Engineer: The target is a bacterial DUF4286 family protein: MDKETRGLMLNMATVDPAHEDEFNRWYHDEHIPDVRERFPQITRVRRYRATDGQEPRYLVVYEYDVSDEDELNRLISADHPMRKELWRLYDEAVGSFAQRTRRAFWQVYP

The starting nanobody, numbered sequentially along its chain, is: EVQLVESGGGVVQPGGSLRLSCVASRISISSLHIAWYRQTPGNQRDWLATIRPSGRTNYADSVKGRFTVSRDNAKNTVYLQMNSLRPEDTALYYCRDILKGYWGQGTLVTVSS

Analyst: All structures and binding effects here are computer predictions, not measurements.

Engineer: In the binder's CDR2, Arg52 forms salt bridges with the target's Glu30 and Asp34. What does R52I do?

Analyst: The mutant is a far poorer predicted binder than the starting design, which stays. It has no reliable docked position. A greasy, branched side chain probably suits these acidic residues badly.

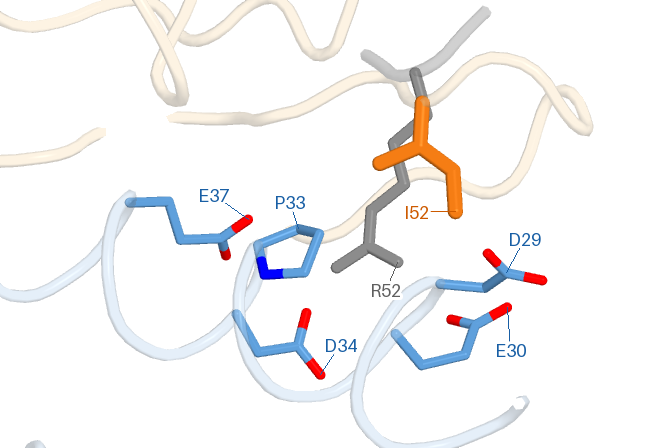
R52I near target Glu30 and Asp34, with the old side chain gray, the new one orange and target residues blue. In every panel, a dashed line is a polar contact in that particular model; some don't hold up in repeat predictions, and the text doesn't count them.

Engineer: What about T50V+Y59V in CDR2? Thr50 hydrogen-bonds to and rests against target Glu37, while Tyr59 has no consistent target contact.

Analyst: It scores far below the starting design and is dropped. Its placement is uncertain. Valine lacks threonine's hydroxyl, but losing Tyr59 could also disturb the nanobody, so neither substitution can be singled out.

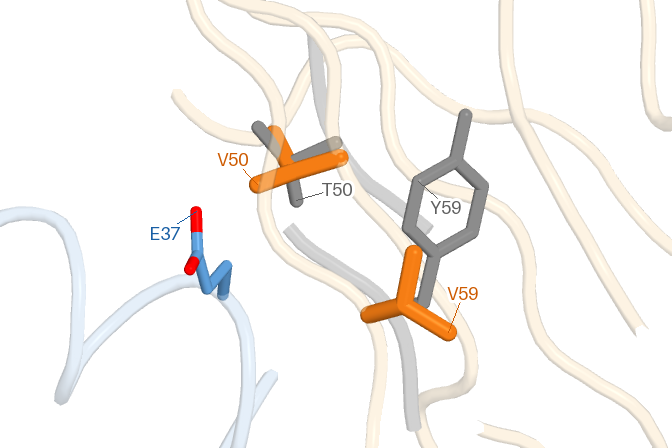
T50V+Y59V, with target Glu37.

Engineer: In CDR3, Ile98 lies against target Pro33 and Glu37. How does I98V fare?

Analyst: It is a better predicted binder and becomes the best design so far. Val98 sits against target Arg36 and Glu37. Binder Leu99 now reaches Pro33, and binder Arg96 hydrogen-bonds to the backbone of Arg36. The smaller side chain may let the loop settle against the target's helix.

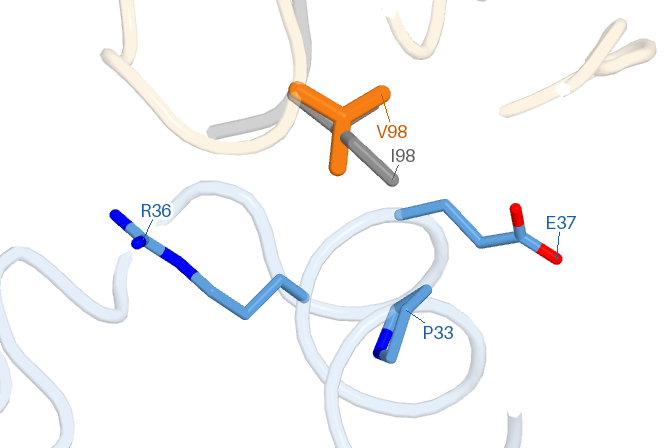
I98V beside target Pro33, Arg36 and Glu37.

Engineer: With Val98 in place, CDR2's Asn58 hydrogen-bonds to target Glu37. What happens with N58Y?

Analyst: Expected binding is much weaker, so Asn58 stays. Tyrosine loses that bond and only grazes target Glu30. Its ring is probably too bulky for a spot that suits a short amide.

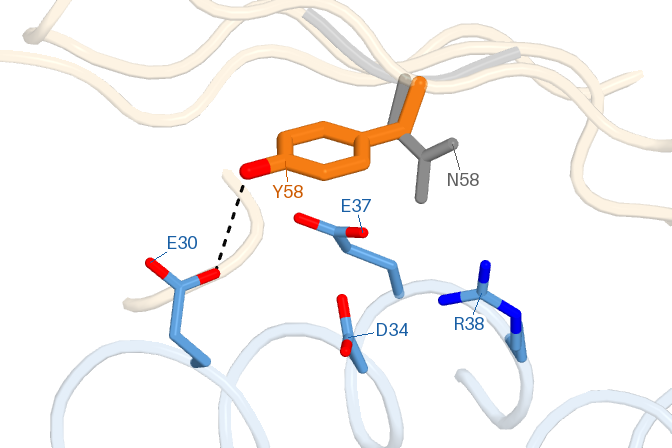
N58Y among target Glu30, Asp34, Glu37 and Arg38.

Engineer: Consider H33F+R96I. CDR1's His33 touches target Pro33. Binder Arg96 bonds to the backbone of target Arg36, close to that residue's positive charge, and leans on Pro40.

Analyst: The pair scores far below the best design so far and is discarded. No dependable binding arrangement emerges. Both substitutions replace polar groups with hydrocarbon, and either could be responsible.

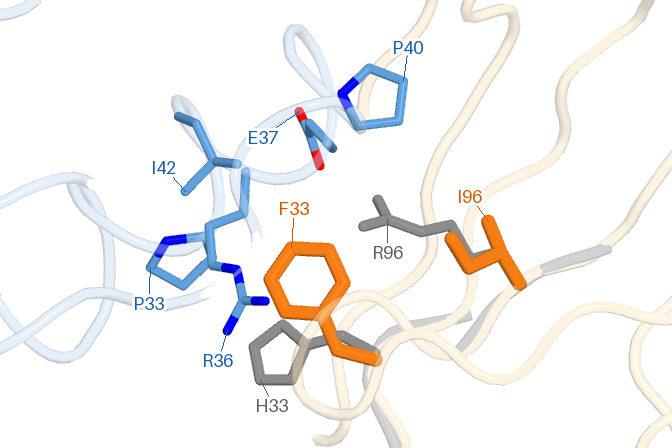
H33F+R96I overlaid on the earlier design's pose, with target Pro33, Arg36 and Pro40.

Engineer: Back at binder Arg52, paired with target Glu30 and Asp34, what does R52H give?

Analyst: It scores about level and is not adopted. His52 only brushes target Pro33, Asp34 and Glu37, but binder Arg56 picks up a salt bridge to Asp34. That may compensate, suggesting position 52 can do without its salt bridges if it remains polar.

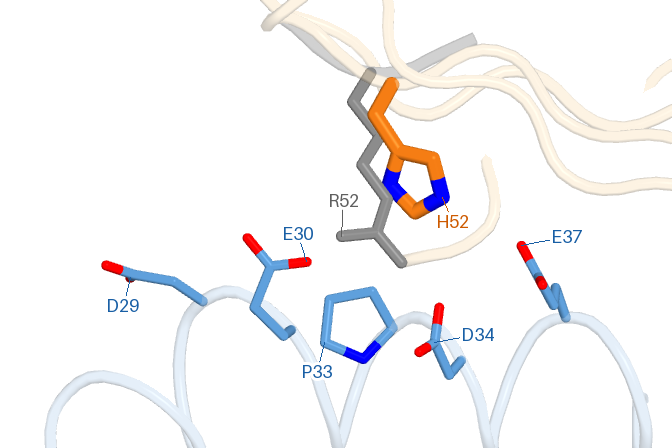
R52H near target Glu30, Pro33, Asp34 and Glu37.

Engineer: And R52K+G101D? Arg52 has those same acidic partners, while Gly101 in CDR3 makes no lasting target contact.

Analyst: This mutant is expected to be a stronger binder, and both substitutions join Val98 in the best design so far. Lys52 keeps the salt bridges to target Glu30 and Asp34, while Asp101 has only a glancing contact with target Arg36. Lysine may fit more easily, or the added negative charge may complement Arg36, but their contributions cannot be separated.

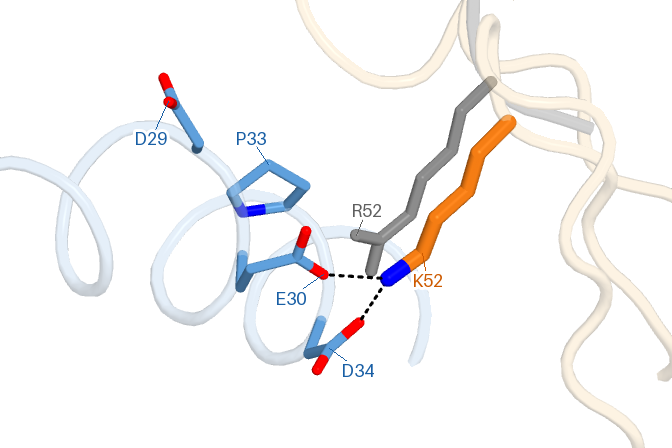
R52K from R52K+G101D, beside target Glu30 and Asp34.

Engineer: CDR3's Leu99 covers target Pro33, and its backbone hydrogen-bonds to target Arg36. How does L99N compare?

Analyst: It is a poorer predicted binder, so leucine remains. Asn99 hardly reaches either residue. Proline's ring offers a nonpolar surface, which leucine probably covers better than a small amide can.

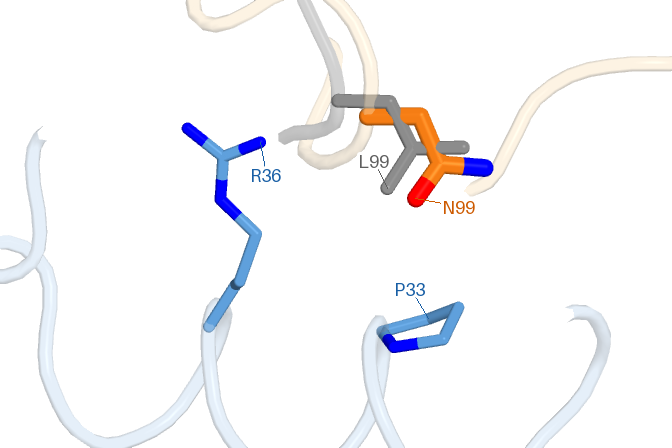
L99N beside target Pro33 and Arg36.

Engineer: Binder His33 also rests on target Pro33. What comes of H33R?

Analyst: Predicted binding is essentially unchanged, and histidine stays. Arg33 keeps the proline contact and forms salt bridges with target Asp34 and Glu37, but approaches the positive Arg38. In the framework, Tyr37 gains contact with Glu37, and Gln44 with target Gln41. Meanwhile, binder Asn58 loses its hydrogen bonds to Asp34 and Glu37, so gains and losses appear to cancel.

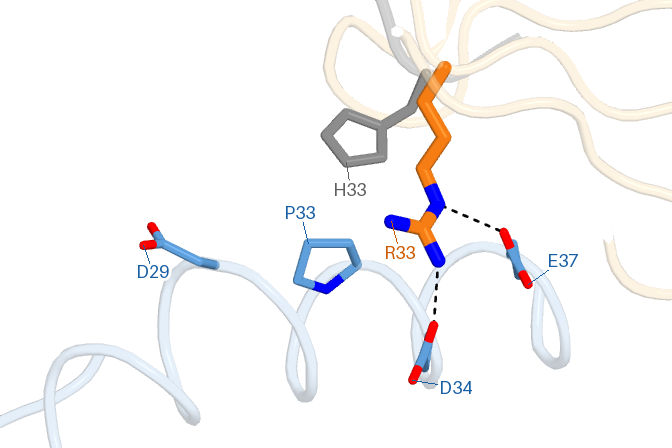
H33R near target Pro33, Asp34 and Glu37.

Engineer: What about T50R+T57L in CDR2? Thr50 hydrogen-bonds to target Glu37, and Thr57 has no regular partner on the target.

Analyst: It falls far below the best design so far and is set aside. Arg50 forms salt bridges with target Asp34 and Glu37 but lies near the like-charged Arg38. Binder Tyr37 gains contact with Glu37, while Asn58 again loses its hydrogen bonds. Arginine may crowd this spot, though Leu57, still without a steady target contact, could share the blame.

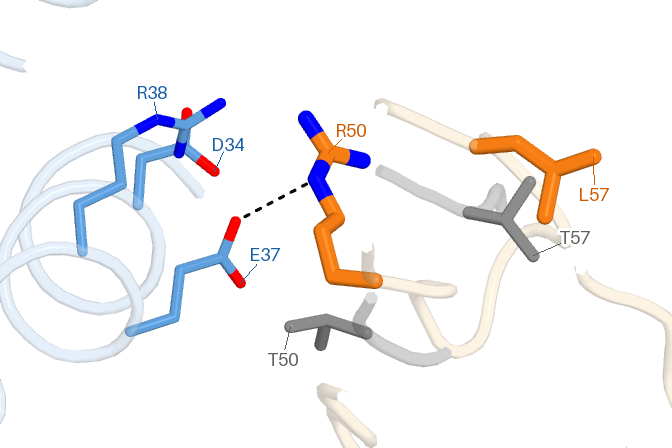
T50R+T57L, with target Asp34, Glu37 and Arg38.

Engineer: Binder Arg96 touches target Pro40 and bonds to the Arg36 backbone, with like charges close together. What does R96Y do?

Analyst: The result is a much poorer predicted binder, and it is not kept. The nanobody finds no convincing position on the target. Tyrosine removes the charge conflict, but its rigid ring probably cannot reproduce arginine's reach to the backbone.

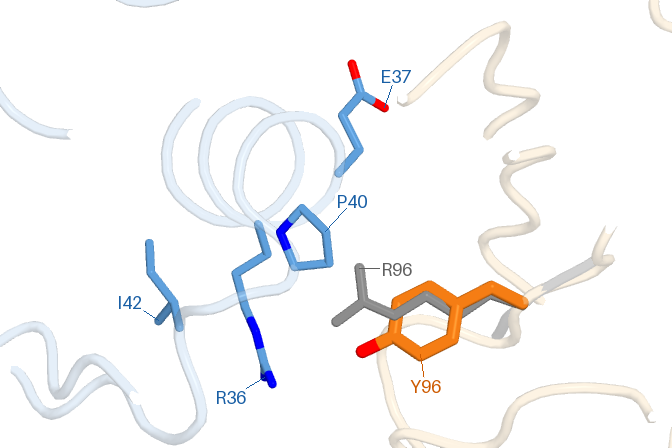
R96Y overlaid on the earlier design's pose, with target Arg36 and Pro40.

Engineer: In the current design, binder Asn58 hydrogen-bonds to target Asp34 as well as Glu37. How does N58Y fare here?

Analyst: Again it scores far below the best design so far, so asparagine is retained. Tyr58 loses those bonds and just skims target Arg38. The same result in both backgrounds suggests the ring itself fits poorly.

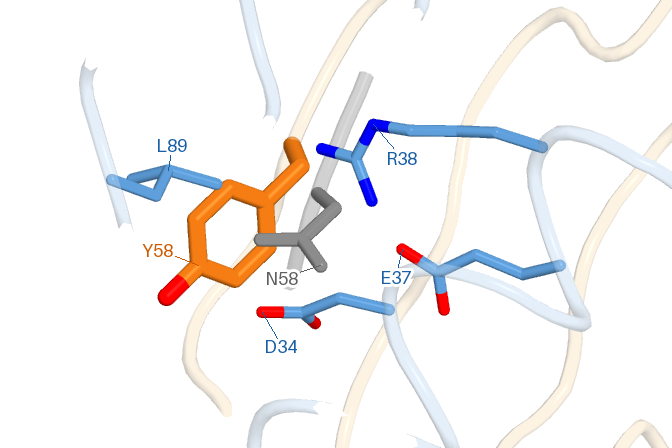
N58Y near target Asp34, Glu37 and Arg38.

Engineer: What if R96H replaces the binder arginine that contacts target Pro40 and the Arg36 backbone?

Analyst: That mutant is expected to bind far more weakly, and Arg96 stays. Its docking is too uncertain to assign contacts. Histidine can donate a hydrogen bond, but it is probably too short to make this one.

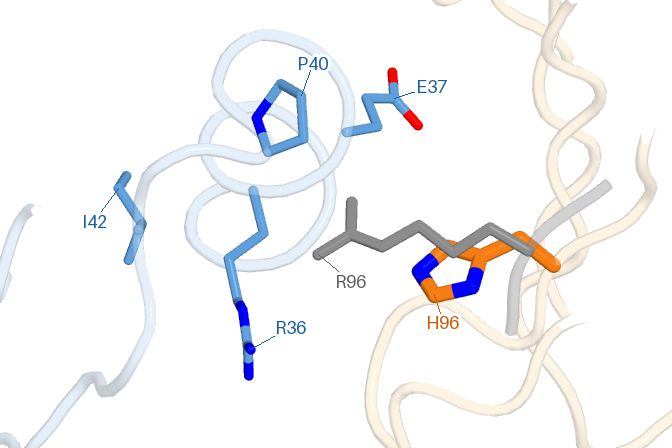
R96H near target Arg36 and Pro40.

Engineer: CDR2's Arg56 forms a salt bridge with target Glu30. What is the effect of R56K?

Analyst: It scores much the same, so it is not carried forward. Lys56 makes only faint contact with Glu30, while binder Gln44 gains a hydrogen bond to target Gln41. Either that offsets the loss, or this salt bridge contributes little.

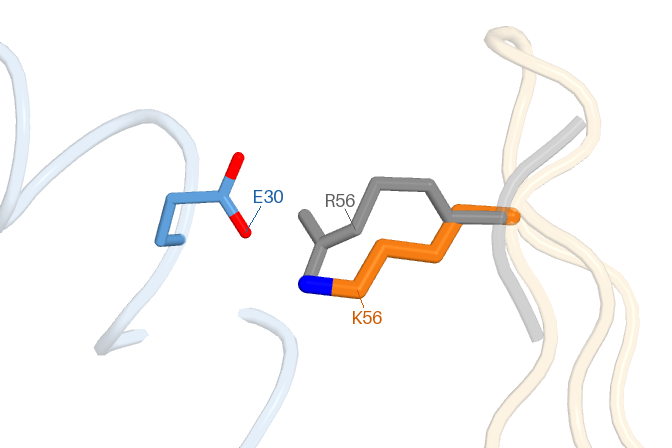
R56K beside target Glu30.

Engineer: Binder Thr50 still presses against target Glu37 and hydrogen-bonds to it. What happens with T50G?

Analyst: This is a better predicted binder, and it takes over as the best design so far. Gly50 has little contact with Glu37, but binder Tyr37 now rests against that glutamate. Extra room may matter more than threonine's hydrogen bond, which would also fit the poor outcomes of the pairs containing Val50 and Arg50.

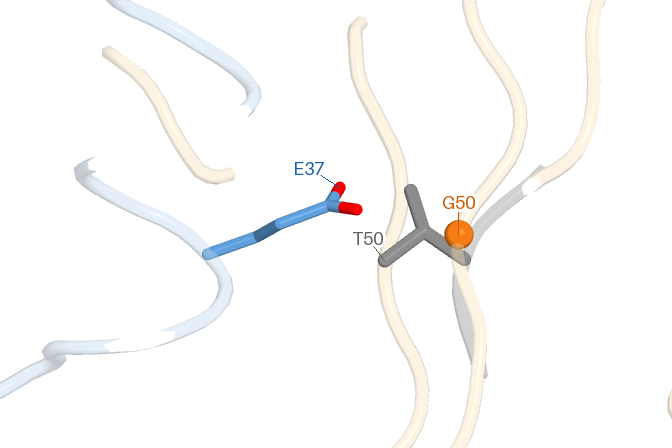
T50G beside target Glu37.

Engineer: With Gly50 included, binder Arg96 still meets target Pro40 and the Arg36 backbone. How does R96L do?

Analyst: It scores below the best design so far and is dropped. Leu96 makes no sustained target contact. Binder Val98 shifts from target Arg36 to Pro33, and Asn58 loses its bond to target Asp34. Arginine's backbone bond probably helps align the wider interface.

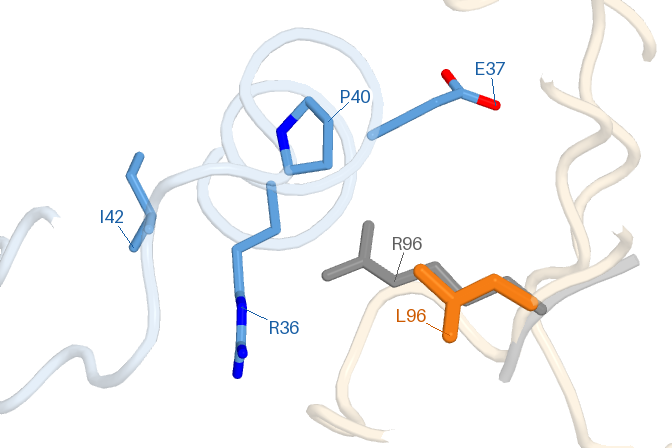
R96L near target Arg36 and Pro40.

Engineer: Binder His33 still lies on target Pro33. What does H33N change?

Analyst: The mutant is expected to be a stronger binder, and Asn33 is kept. It preserves the proline contact, while binder Arg56 gains a salt bridge to target Asp34. A smaller residue may help CDR2 approach, though the contacts do not establish why.

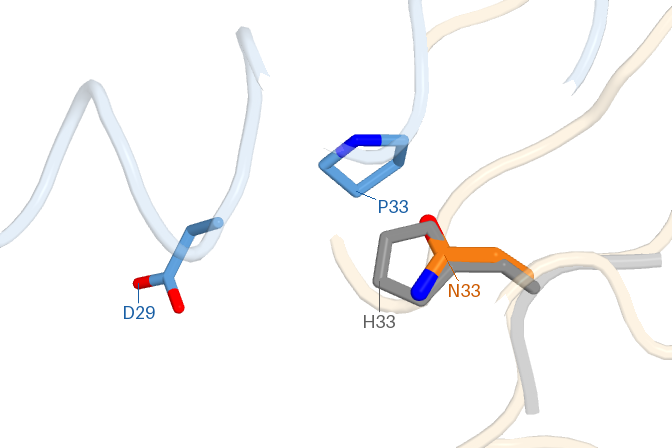
H33N beside target Asp29 and Pro33.

Engineer: Which design is best overall?

Analyst: The one carrying H33N+T50G+R52K+I98V+G101D is a far better predicted binder than the start, with a confidently modelled interface: EVQLVESGGGVVQPGGSLRLSCVASRISISSLNIAWYRQTPGNQRDWLAGIKPSGRTNYADSVKGRFTVSRDNAKNTVYLQMNSLRPEDTALYYCRDVLKDYWGQGTLVTVSS

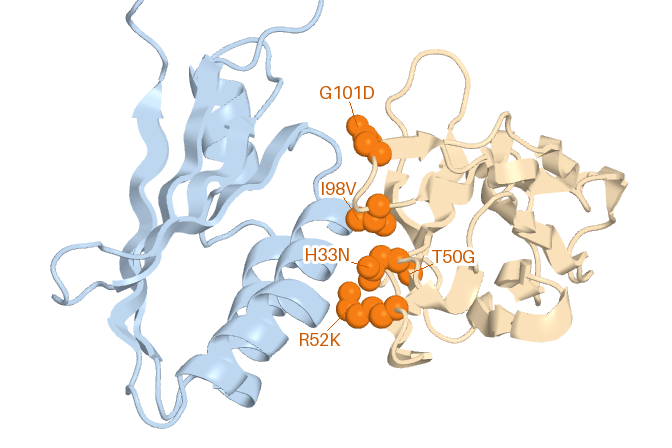
The whole final complex, with the target pale blue, the binder pale orange and side chains that differ from the start as orange spheres.

Engineer: What does this target want from a binder?

Analyst: The predictions favor polar partners for its helical acids, Glu30, Asp34 and Glu37. Binder Lys52 and Arg56 supply positive charge to Glu30 and Asp34, although histidine at 52 or lysine at 56 is tolerated. Asn58's short amide hydrogen-bonds to Asp34 and Glu37. Near target Arg36, the predictions favor binder Arg96 despite the like charge, probably for its backbone bond and its contact with Pro40.

They also favor a close fit without crowding: Leu99 and the compact Asn33 on target Pro33, Val98 against Arg36 and Glu37, and glycine at 50. Framework aromatics complete the modelled interface, though none is varied here. Tyr37 bonds to the Glu37 backbone and joins Trp103 on Pro40, while Trp47 lies against target Glu37, Arg38 and Met82. Asp101's own value remains unknown.

The choices to avoid are isoleucine at 52, tyrosine at 58, asparagine at 99, and tyrosine, histidine or leucine at 96. Adding arginine at 33 or 50 shows no predicted benefit in these mutants, where the new salt bridges come at the expense of Asn58's hydrogen bonds.